The surface this binder covered on Protein yippee-like, from Musa, combined a short helical stretch, rich in hydrophobic side chains, with neighbouring strands and loops that mixed greasy, aromatic and charged groups. Every structure and binding outcome here was computed, and none was checked by experiment.

The target sequence: MAAQDAGRVAAGRPGPRVYSCRNCRTHISRSDKIIAETQELHGPATLFYRAVNIYMGPEQDWRLLAGGLCRVADVYCCGCDECLGWKYTRSHDVPNMFKVGKFCIDSPKIVVE

The starting binder, a helical miniprotein of 63 residues: QRRFTRRERRRAFWRALRRMLNRRYGISDAVADRLIEELESAIEFFTDDQLEEFIEMIEEALQ

Backbone model:
């Protein structure tokens, strides 16, 4: 297992990595569910296809977010109730529709296992 | 051709969206393909004029 290292040092580890809540280590998502890493006004975030062991708050009114006008619901860890980020529930613009149904999680609130 | 056919306009929209996903979000072509497939059924609800407006917004944002 050599360096397939076009700038990566962890190459060759099989299988997806688990992302867990930083506070309580509850499993939240996996590396094979990552869509993108983003920079939000409140800090770095990771956009995931799926999240588990979370519950959601009510759908909020339209908000202007980094990508445009969207509606979201806050996402909370089932293990410790910390607000981890949000789920996009609606998008005003076609270019941002790819985010609908996806989870924007504050990167500092999760850890790779 | 100064104006695209309906089919050509939709193709231009997908091309612009892919460029945005790649360049602004760092999304790979494989993931972009998946996301675009999820959206294909939804865009039938938008007019060609709306799609042209979205193309212009994307291209300006990428300048």
């Amino acid at each position: 297992m050599a360096a397939q290292d076009a700038g990566r040092v962890a190459a060759g580890r099989p299988g997806p990595r688990v992302y867990s809540c930083r506070n309580c280590r509850t499993h939240i998502s996996r590396s094979d569910k990552i869509i993108a890493e983003t920079q939000e006004l409140h800090g770095p975030a990771t956009l995931f296809y799926r999240a588990v062991n979370i519950y959601m708050g009510p759908e909020q009114d339209w908000r202007l977010l980094a990508g445009g006008l969207c509606r979201v619901a806050d996402v909370y860890c089932c293990g410790c109730d910390e607000c981890l980020g949000w789920k996009y529930t609606r998008s005003h613009d076609v270019p941002n529709m790819f985010k609908v149904g996806k989870f924007c999680i504050d990167s500092p609130k999760i850890v790779v296992e | 051709q100064r104006r695209f056919t309906r089919r050509e306009r939709r193709r231009a929209f997908w091309r612009a969206l892919r460029r945005m996903l790649n360049r602004r979000y760092g999304i790979s072509d494989a993931v972009a393909d998946r996301l675009i497939e999820e959206l294909e059924s939804a865009i039938e609800f938008f007019t060609d004029d709306q799609l042209e407006e979205f193309i212009e917004m994307i291209e300006e944002a990428l300048q």

On the target, the helical stretch ran from V94 to K99, while I35, A36, T38 and K102 lay on strands, and Y49 and D93 in loops. The starting binder had no reliably predicted placement on this surface. It served as the current lead until a mutant outranked it.

The first mutant combined L39N and I43L in the binder's second helix with I58L in its third. None of the old residues had contacts that could be trusted. This form was predicted to grip the target less tightly. It too lacked a dependable pose, so no contact explained the decline, and the replacements were dropped.

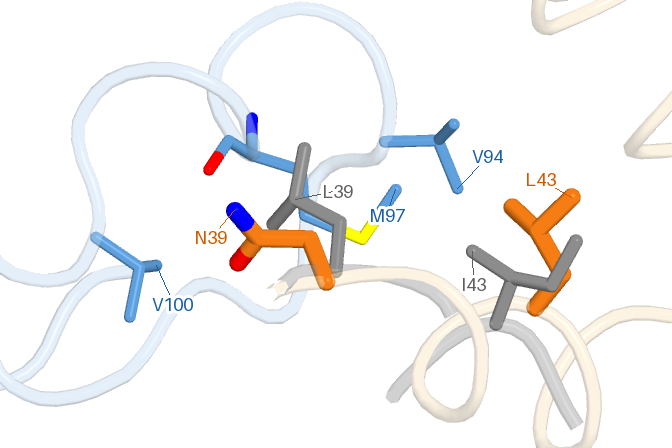
L39N and I43L near target V94, M97 and V100, with the old binder laid onto the new pose, old side chains in gray, new ones in orange and target residues in blue. Here and below, any dashes link polar atoms that lie close in one sampled model; a bond that most other predictions lack is treated as absent in the text.

Next came I27M, in a binder loop, with L35A and L39A in the second helix, again at positions with no established partners. With these replacements, the binder was expected to bind less avidly. Its placement stayed uncertain. Trimming leucines to alanine may have removed useful hydrophobic bulk, but no single replacement could be blamed.

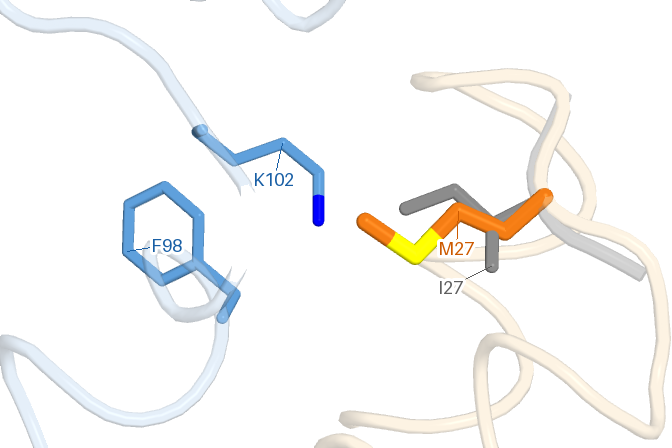
I27M near target F98 and K102, with the old binder laid onto the new pose.

V31I added one carbon to a second-helix valine that had no known partner. It was expected to strengthen the complex. The binder now took a well-defined pose, with I31 resting against the target's I35. The extra reach probably let these hydrophobic side chains meet, and the mutant became the current lead.

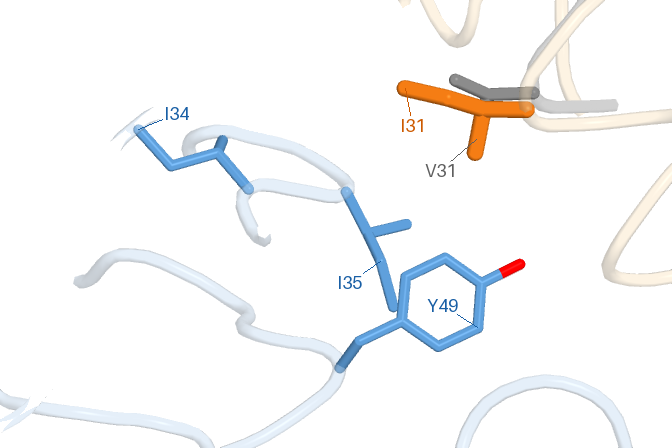
V31I beside target I34, I35 and Y49.

R34S, E38R and I58T were examined together. The binder's R34 had lain against target Y49, its E38 had formed a salt bridge with target K102, and its I58 had grazed target P95. Predicted binding was greatly diminished, and the pose became unreliable. Turning an acid into a base opposite a lysine was a plausible cause, though the other replacements also gave up packing surface.

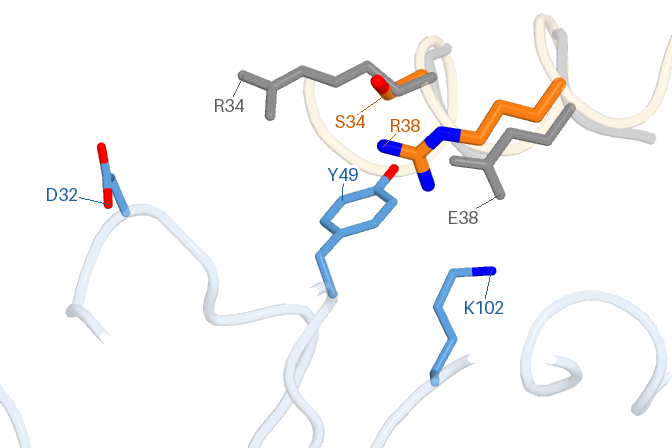
E38R and R34S laid onto the earlier design's pose, with target D32, Y49 and K102.

Y25F removed the hydroxyl from a first-helix tyrosine that leaned on the target's F98 and K99. The predicted consequence was much weaker binding, with no trustworthy placement left. Since the aromatic ring remained, the old packing contacts did not explain so large a fall. Y25 was kept.

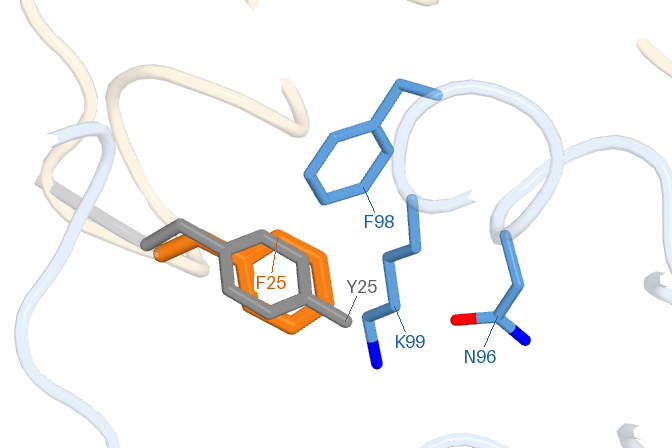
Y25F laid onto the earlier design's pose, with target N96, F98 and K99.

I31L swapped the binder isoleucine touching target I35 for its isomer. The I31L form was predicted to grip the target far less tightly, and it lost its defined pose. Leucine branches one carbon farther from the backbone, while valine branches like isoleucine but is shorter. Together, the results suggested that this spot needed both the shape and the length of isoleucine.

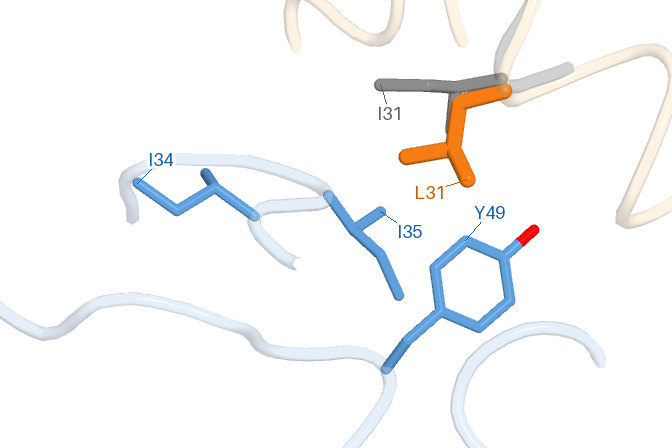
I31L laid onto the earlier design's pose, with target I34, I35 and Y49.

L39Y put an aromatic ring in place of the binder leucine nestled against target M97 and F98. With L39Y, the binder was expected to bind far less avidly. No convincing pose emerged, perhaps because a long, rigid, polar-tipped side chain could not fit the space that leucine had filled.

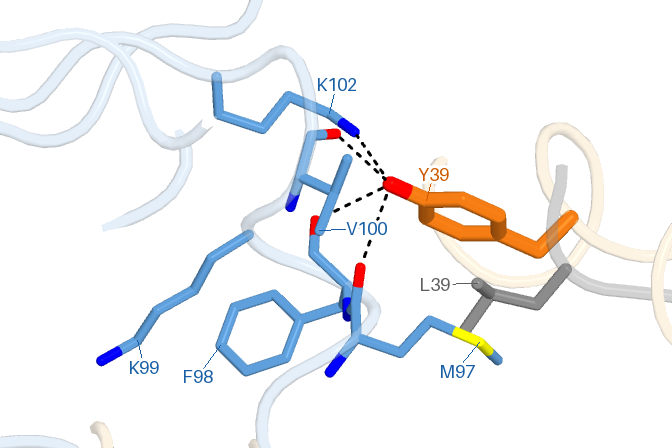
L39Y with target M97, F98, K99, V100 and K102.

L17Y changed a first-helix leucine that had made no consistent contact with the target. The replacement was expected to strengthen the complex greatly. The tyrosine hydrogen-bonded to the backbone of target V94, P95 and F98 and packed against those residues and M97. The binder's F13 and W14 also came to rest on M97.

Tyrosine probably suited this spot because its ring could cover hydrophobic side chains while its hydroxyl reached the polar backbone among them, which leucine cannot do. This mutant, carrying V31I and L17Y, became the current lead.

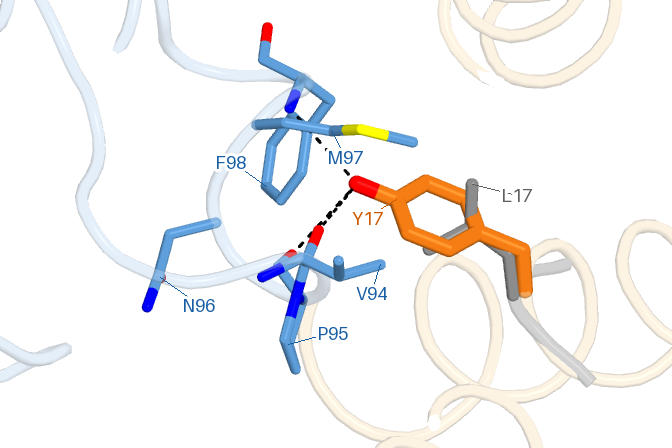
L17Y with target V94, P95, N96, M97 and F98.

E38R, L39V and I43A were examined as a set along the second helix. The binder's E38 had paired with target K102, L39 had packed against M97 and F98, and I43 had only brushed M97. Modelled binding was sharply diminished. R38 lost the salt bridge and sat near the target's R50, another positive charge. V39 still reached M97 but not F98, and A43 had no lasting contact. Charge repulsion and thinner packing probably both contributed, though their shares could not be separated.

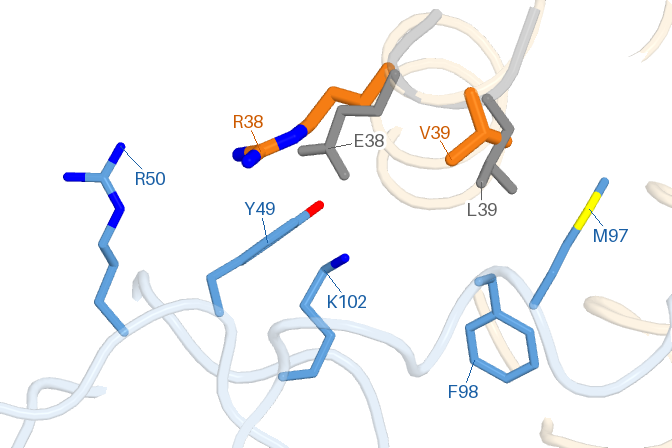
L39V and E38R with target Y49, R50, M97, F98 and K102.

Another mutant joined Y17Q, I27Y and L39Y. The binder's Y17 had held the target's helical stretch through packing and backbone hydrogen bonds, I27 had touched target I35, A36 and F98, and L39 had touched M97 and F98. The predicted consequence was much weaker binding, without a credible pose. Glutamine can hydrogen-bond but offers no ring, and L39Y had already fared badly alone, so the effect of I27Y remained unknown.

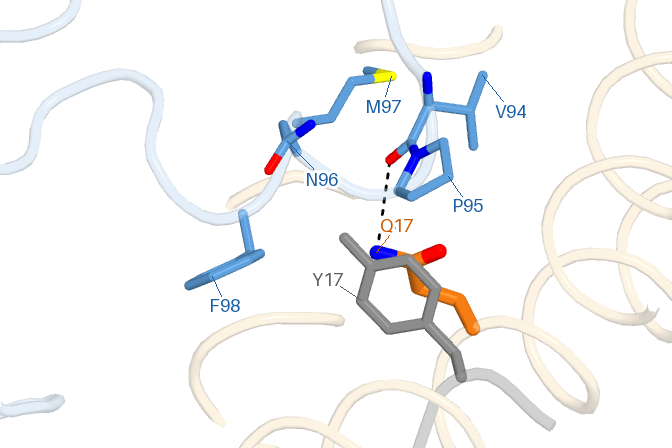
Y17Q with target V94, P95, N96, M97 and F98.

Y25F was then tried again, now alongside Y17, with the binder's Y25 still lying against target F98 and K99. This time the Y25F form was predicted to grip about as tightly as the current lead. F25 kept the same packing partners. The hold supplied by Y17 may have made the binder tolerant of a change that had unsettled it earlier. With nothing gained, Y25 stayed.

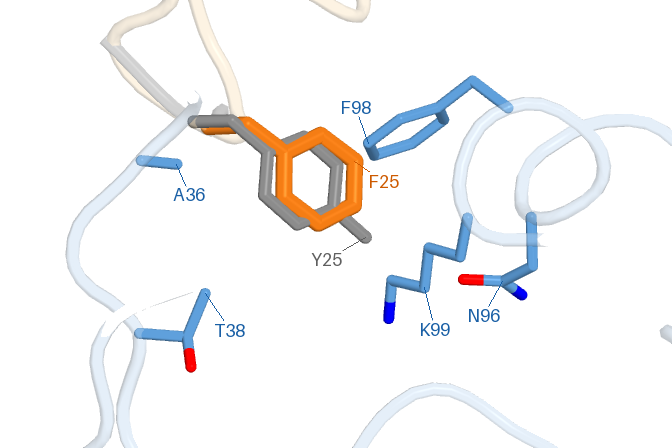
Y25F with target A36, T38, N96, F98 and K99.

D49E, F54G and M57Q all fell in the binder's third helix. D49 had had no regular contact with the target, F54 had packed against target V94, and M57 against P95. With these replacements, the binder was expected to bind more avidly. E49 remained uninvolved and G54 only skimmed V94, but Q57 hydrogen-bonded to the V94 backbone while packing on both V94 and P95. Meanwhile the binder's F13, W14 and Y17 lost their packing against target M97.

The glutamine's hydrogen bond was a plausible source of the gain, and removing the phenylalanine ring may have let the helix settle differently. No mutant isolated either effect. All three replacements passed into the current lead.

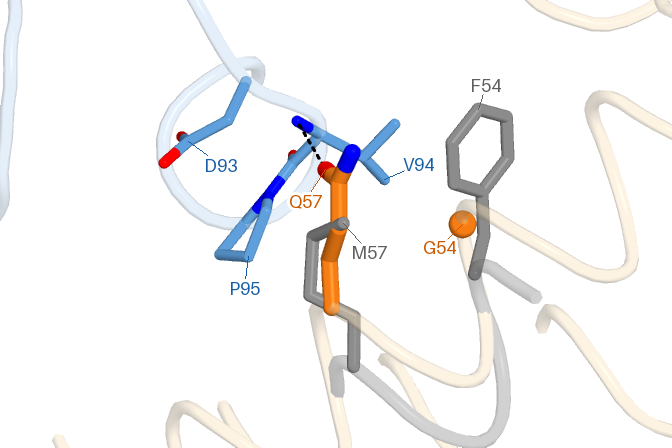
M57Q and F54G with target D93, V94 and P95.

R34K exchanged one positive side chain for another where the binder lay against target Y49. It was expected to leave the complex essentially unchanged. K34 packed against the same ring, and the binder's E38 gained packing and a hydrogen bond with Y49, to no clear benefit. Either long side chain apparently served, and R34 was retained.

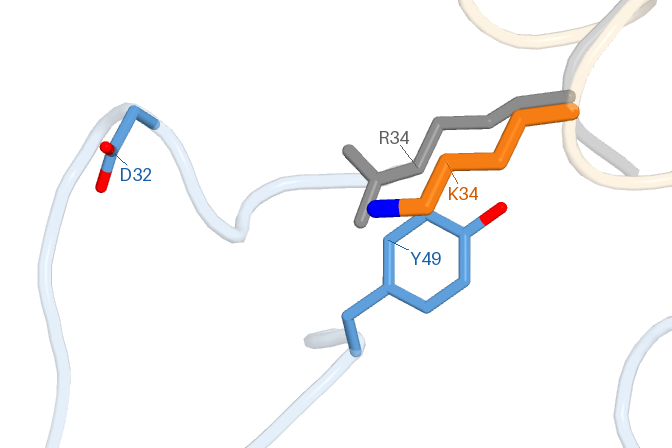
R34K with target D32 and Y49.

Q57E was examined at the binder glutamine that touched target V94 and P95 and hydrogen-bonded to the V94 backbone. Predicted binding was largely unaffected. E57 kept those interactions, although its negative charge now lay close to the target's D93. Shape and hydrogen bonding seemed to matter more here than neutrality. The current lead kept Q57.

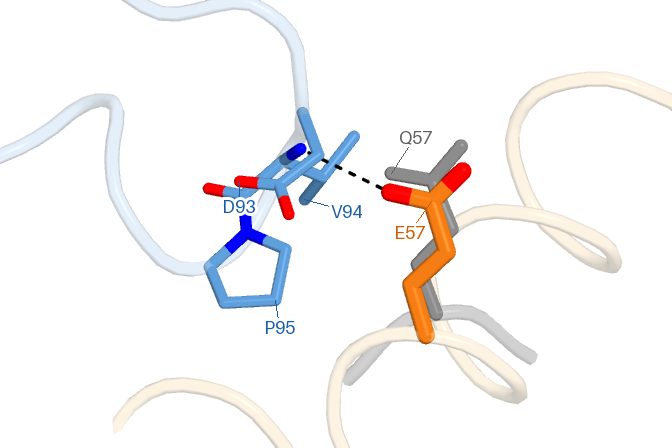
Q57E with target D93, V94 and P95.

A42N introduced a polar side chain at a second-helix alanine that had scarcely reached target M97. The predicted consequence was binding preserved at about the same level. N42 made no persistent contact, suggesting that this position lay at the margin of the interface. It was not adopted.

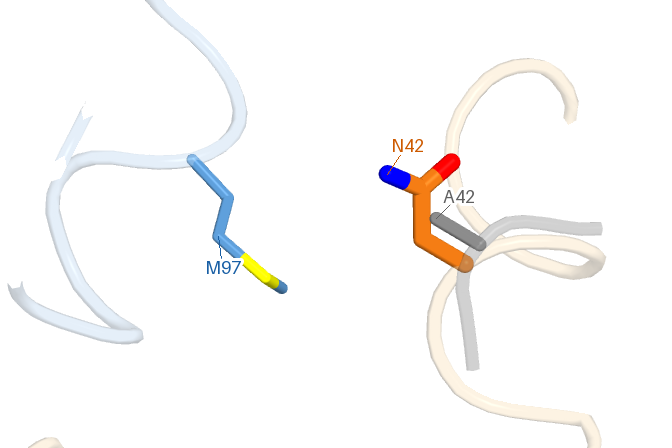
A42N with target M97.

I58M placed a longer, more flexible side chain where the binder's third helix met target V94. The I58M form was predicted to grip about as tightly. M58 reached both V94 and P95, and the binder's Y25 picked up target T38, but the binder's M20 lost F98 and its A61 lost P95. Gains and losses seemed to cancel, and I58 remained.

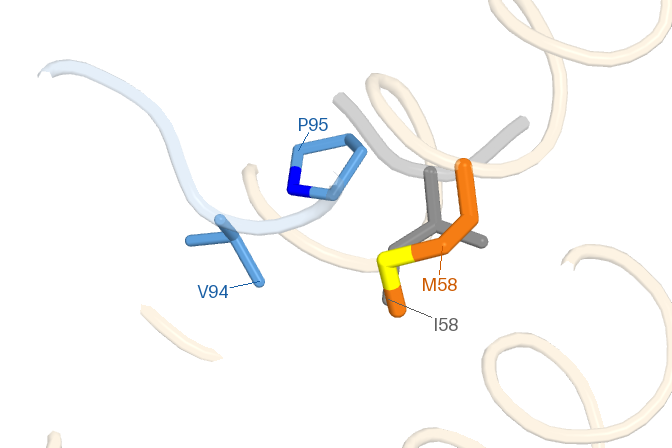
I58M with target V94 and P95.

F46Y added a hydroxyl to a binder loop residue that only lightly touched target V94 and M97. With F46Y, the binder was expected to bind much as before. Y46 made the same glancing contacts, its hydroxyl apparently finding no partner on the target, and the current lead stood.

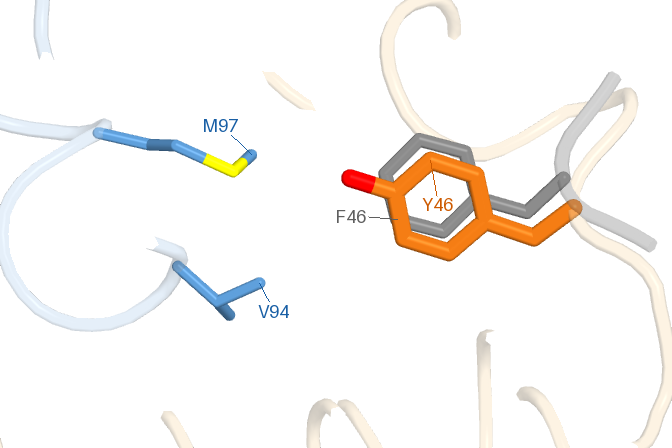
F46Y with target V94 and M97.

L21M altered a first-helix leucine that packed against target F98. It was expected to leave the complex about as strong. M21 met the same ring, which suggested that either medium-sized hydrophobic side chain would do. L21 was kept.

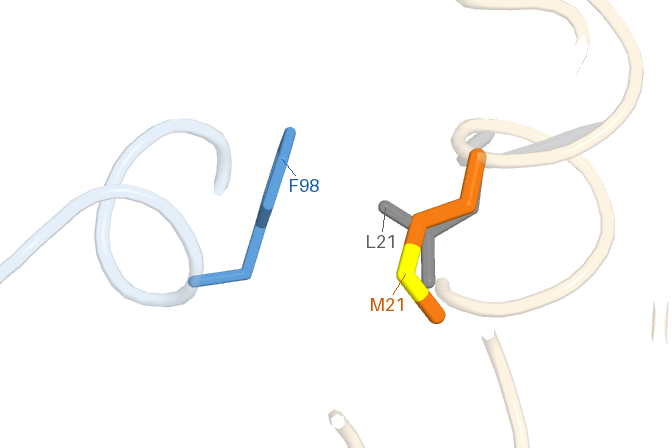
L21M with target F98.

The best design overall therefore carried L17Y, V31I, D49E, F54G and M57Q. It had a confidently modelled interface and was predicted to bind far better than the starting binder.

Its sequence: QRRFTRRERRRAFWRAYRRMLNRRYGISDAIADRLIEELESAIEFFTDEQLEEGIEQIEEALQ

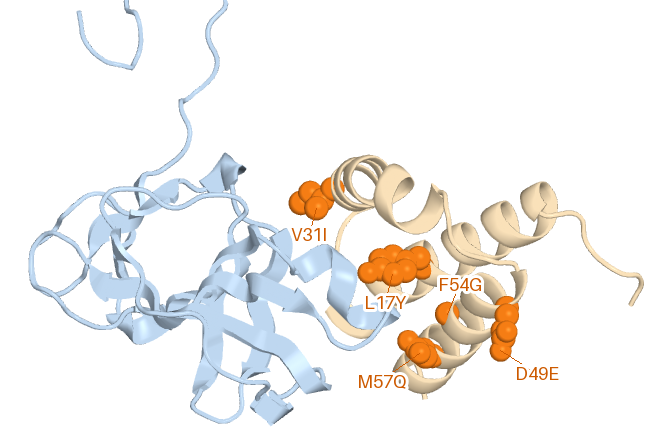
The whole final complex, with the target in pale blue, the binder in pale orange and the side chains that differ from the start as orange spheres.

The predictions favored a binder that wrapped the target's V94 to K99 stretch in hydrophobic side chains while hydrogen-bonding to its backbone. Tyrosine at binder position 17 did both. Glutamine or glutamate at 57 did likewise around target V94 and P95, supported by the binder's F13, I58 and A61. Target F98 was the hub, surrounded by the binder's Y17, M20, L21, Y25, I27, L35 and L39. Methionine served equally at 21 and 58, while tyrosine was the safer ring at 25, where it also hydrogen-bonded to target K99 in the final model.

Beside that stretch, the models favored isoleucine at binder position 31 against target I35, arginine or lysine at 34 against target Y49, and glutamate at 38 opposite target K102. They argued against valine or leucine at 31 and tyrosine at 39. On the less direct evidence of combined replacements, they also discouraged a positive charge at 38, smaller side chains at 39 and giving up the ring at 17. Binder positions 42 and 46, at the rim, tolerated the polar replacements tried but gained nothing from them.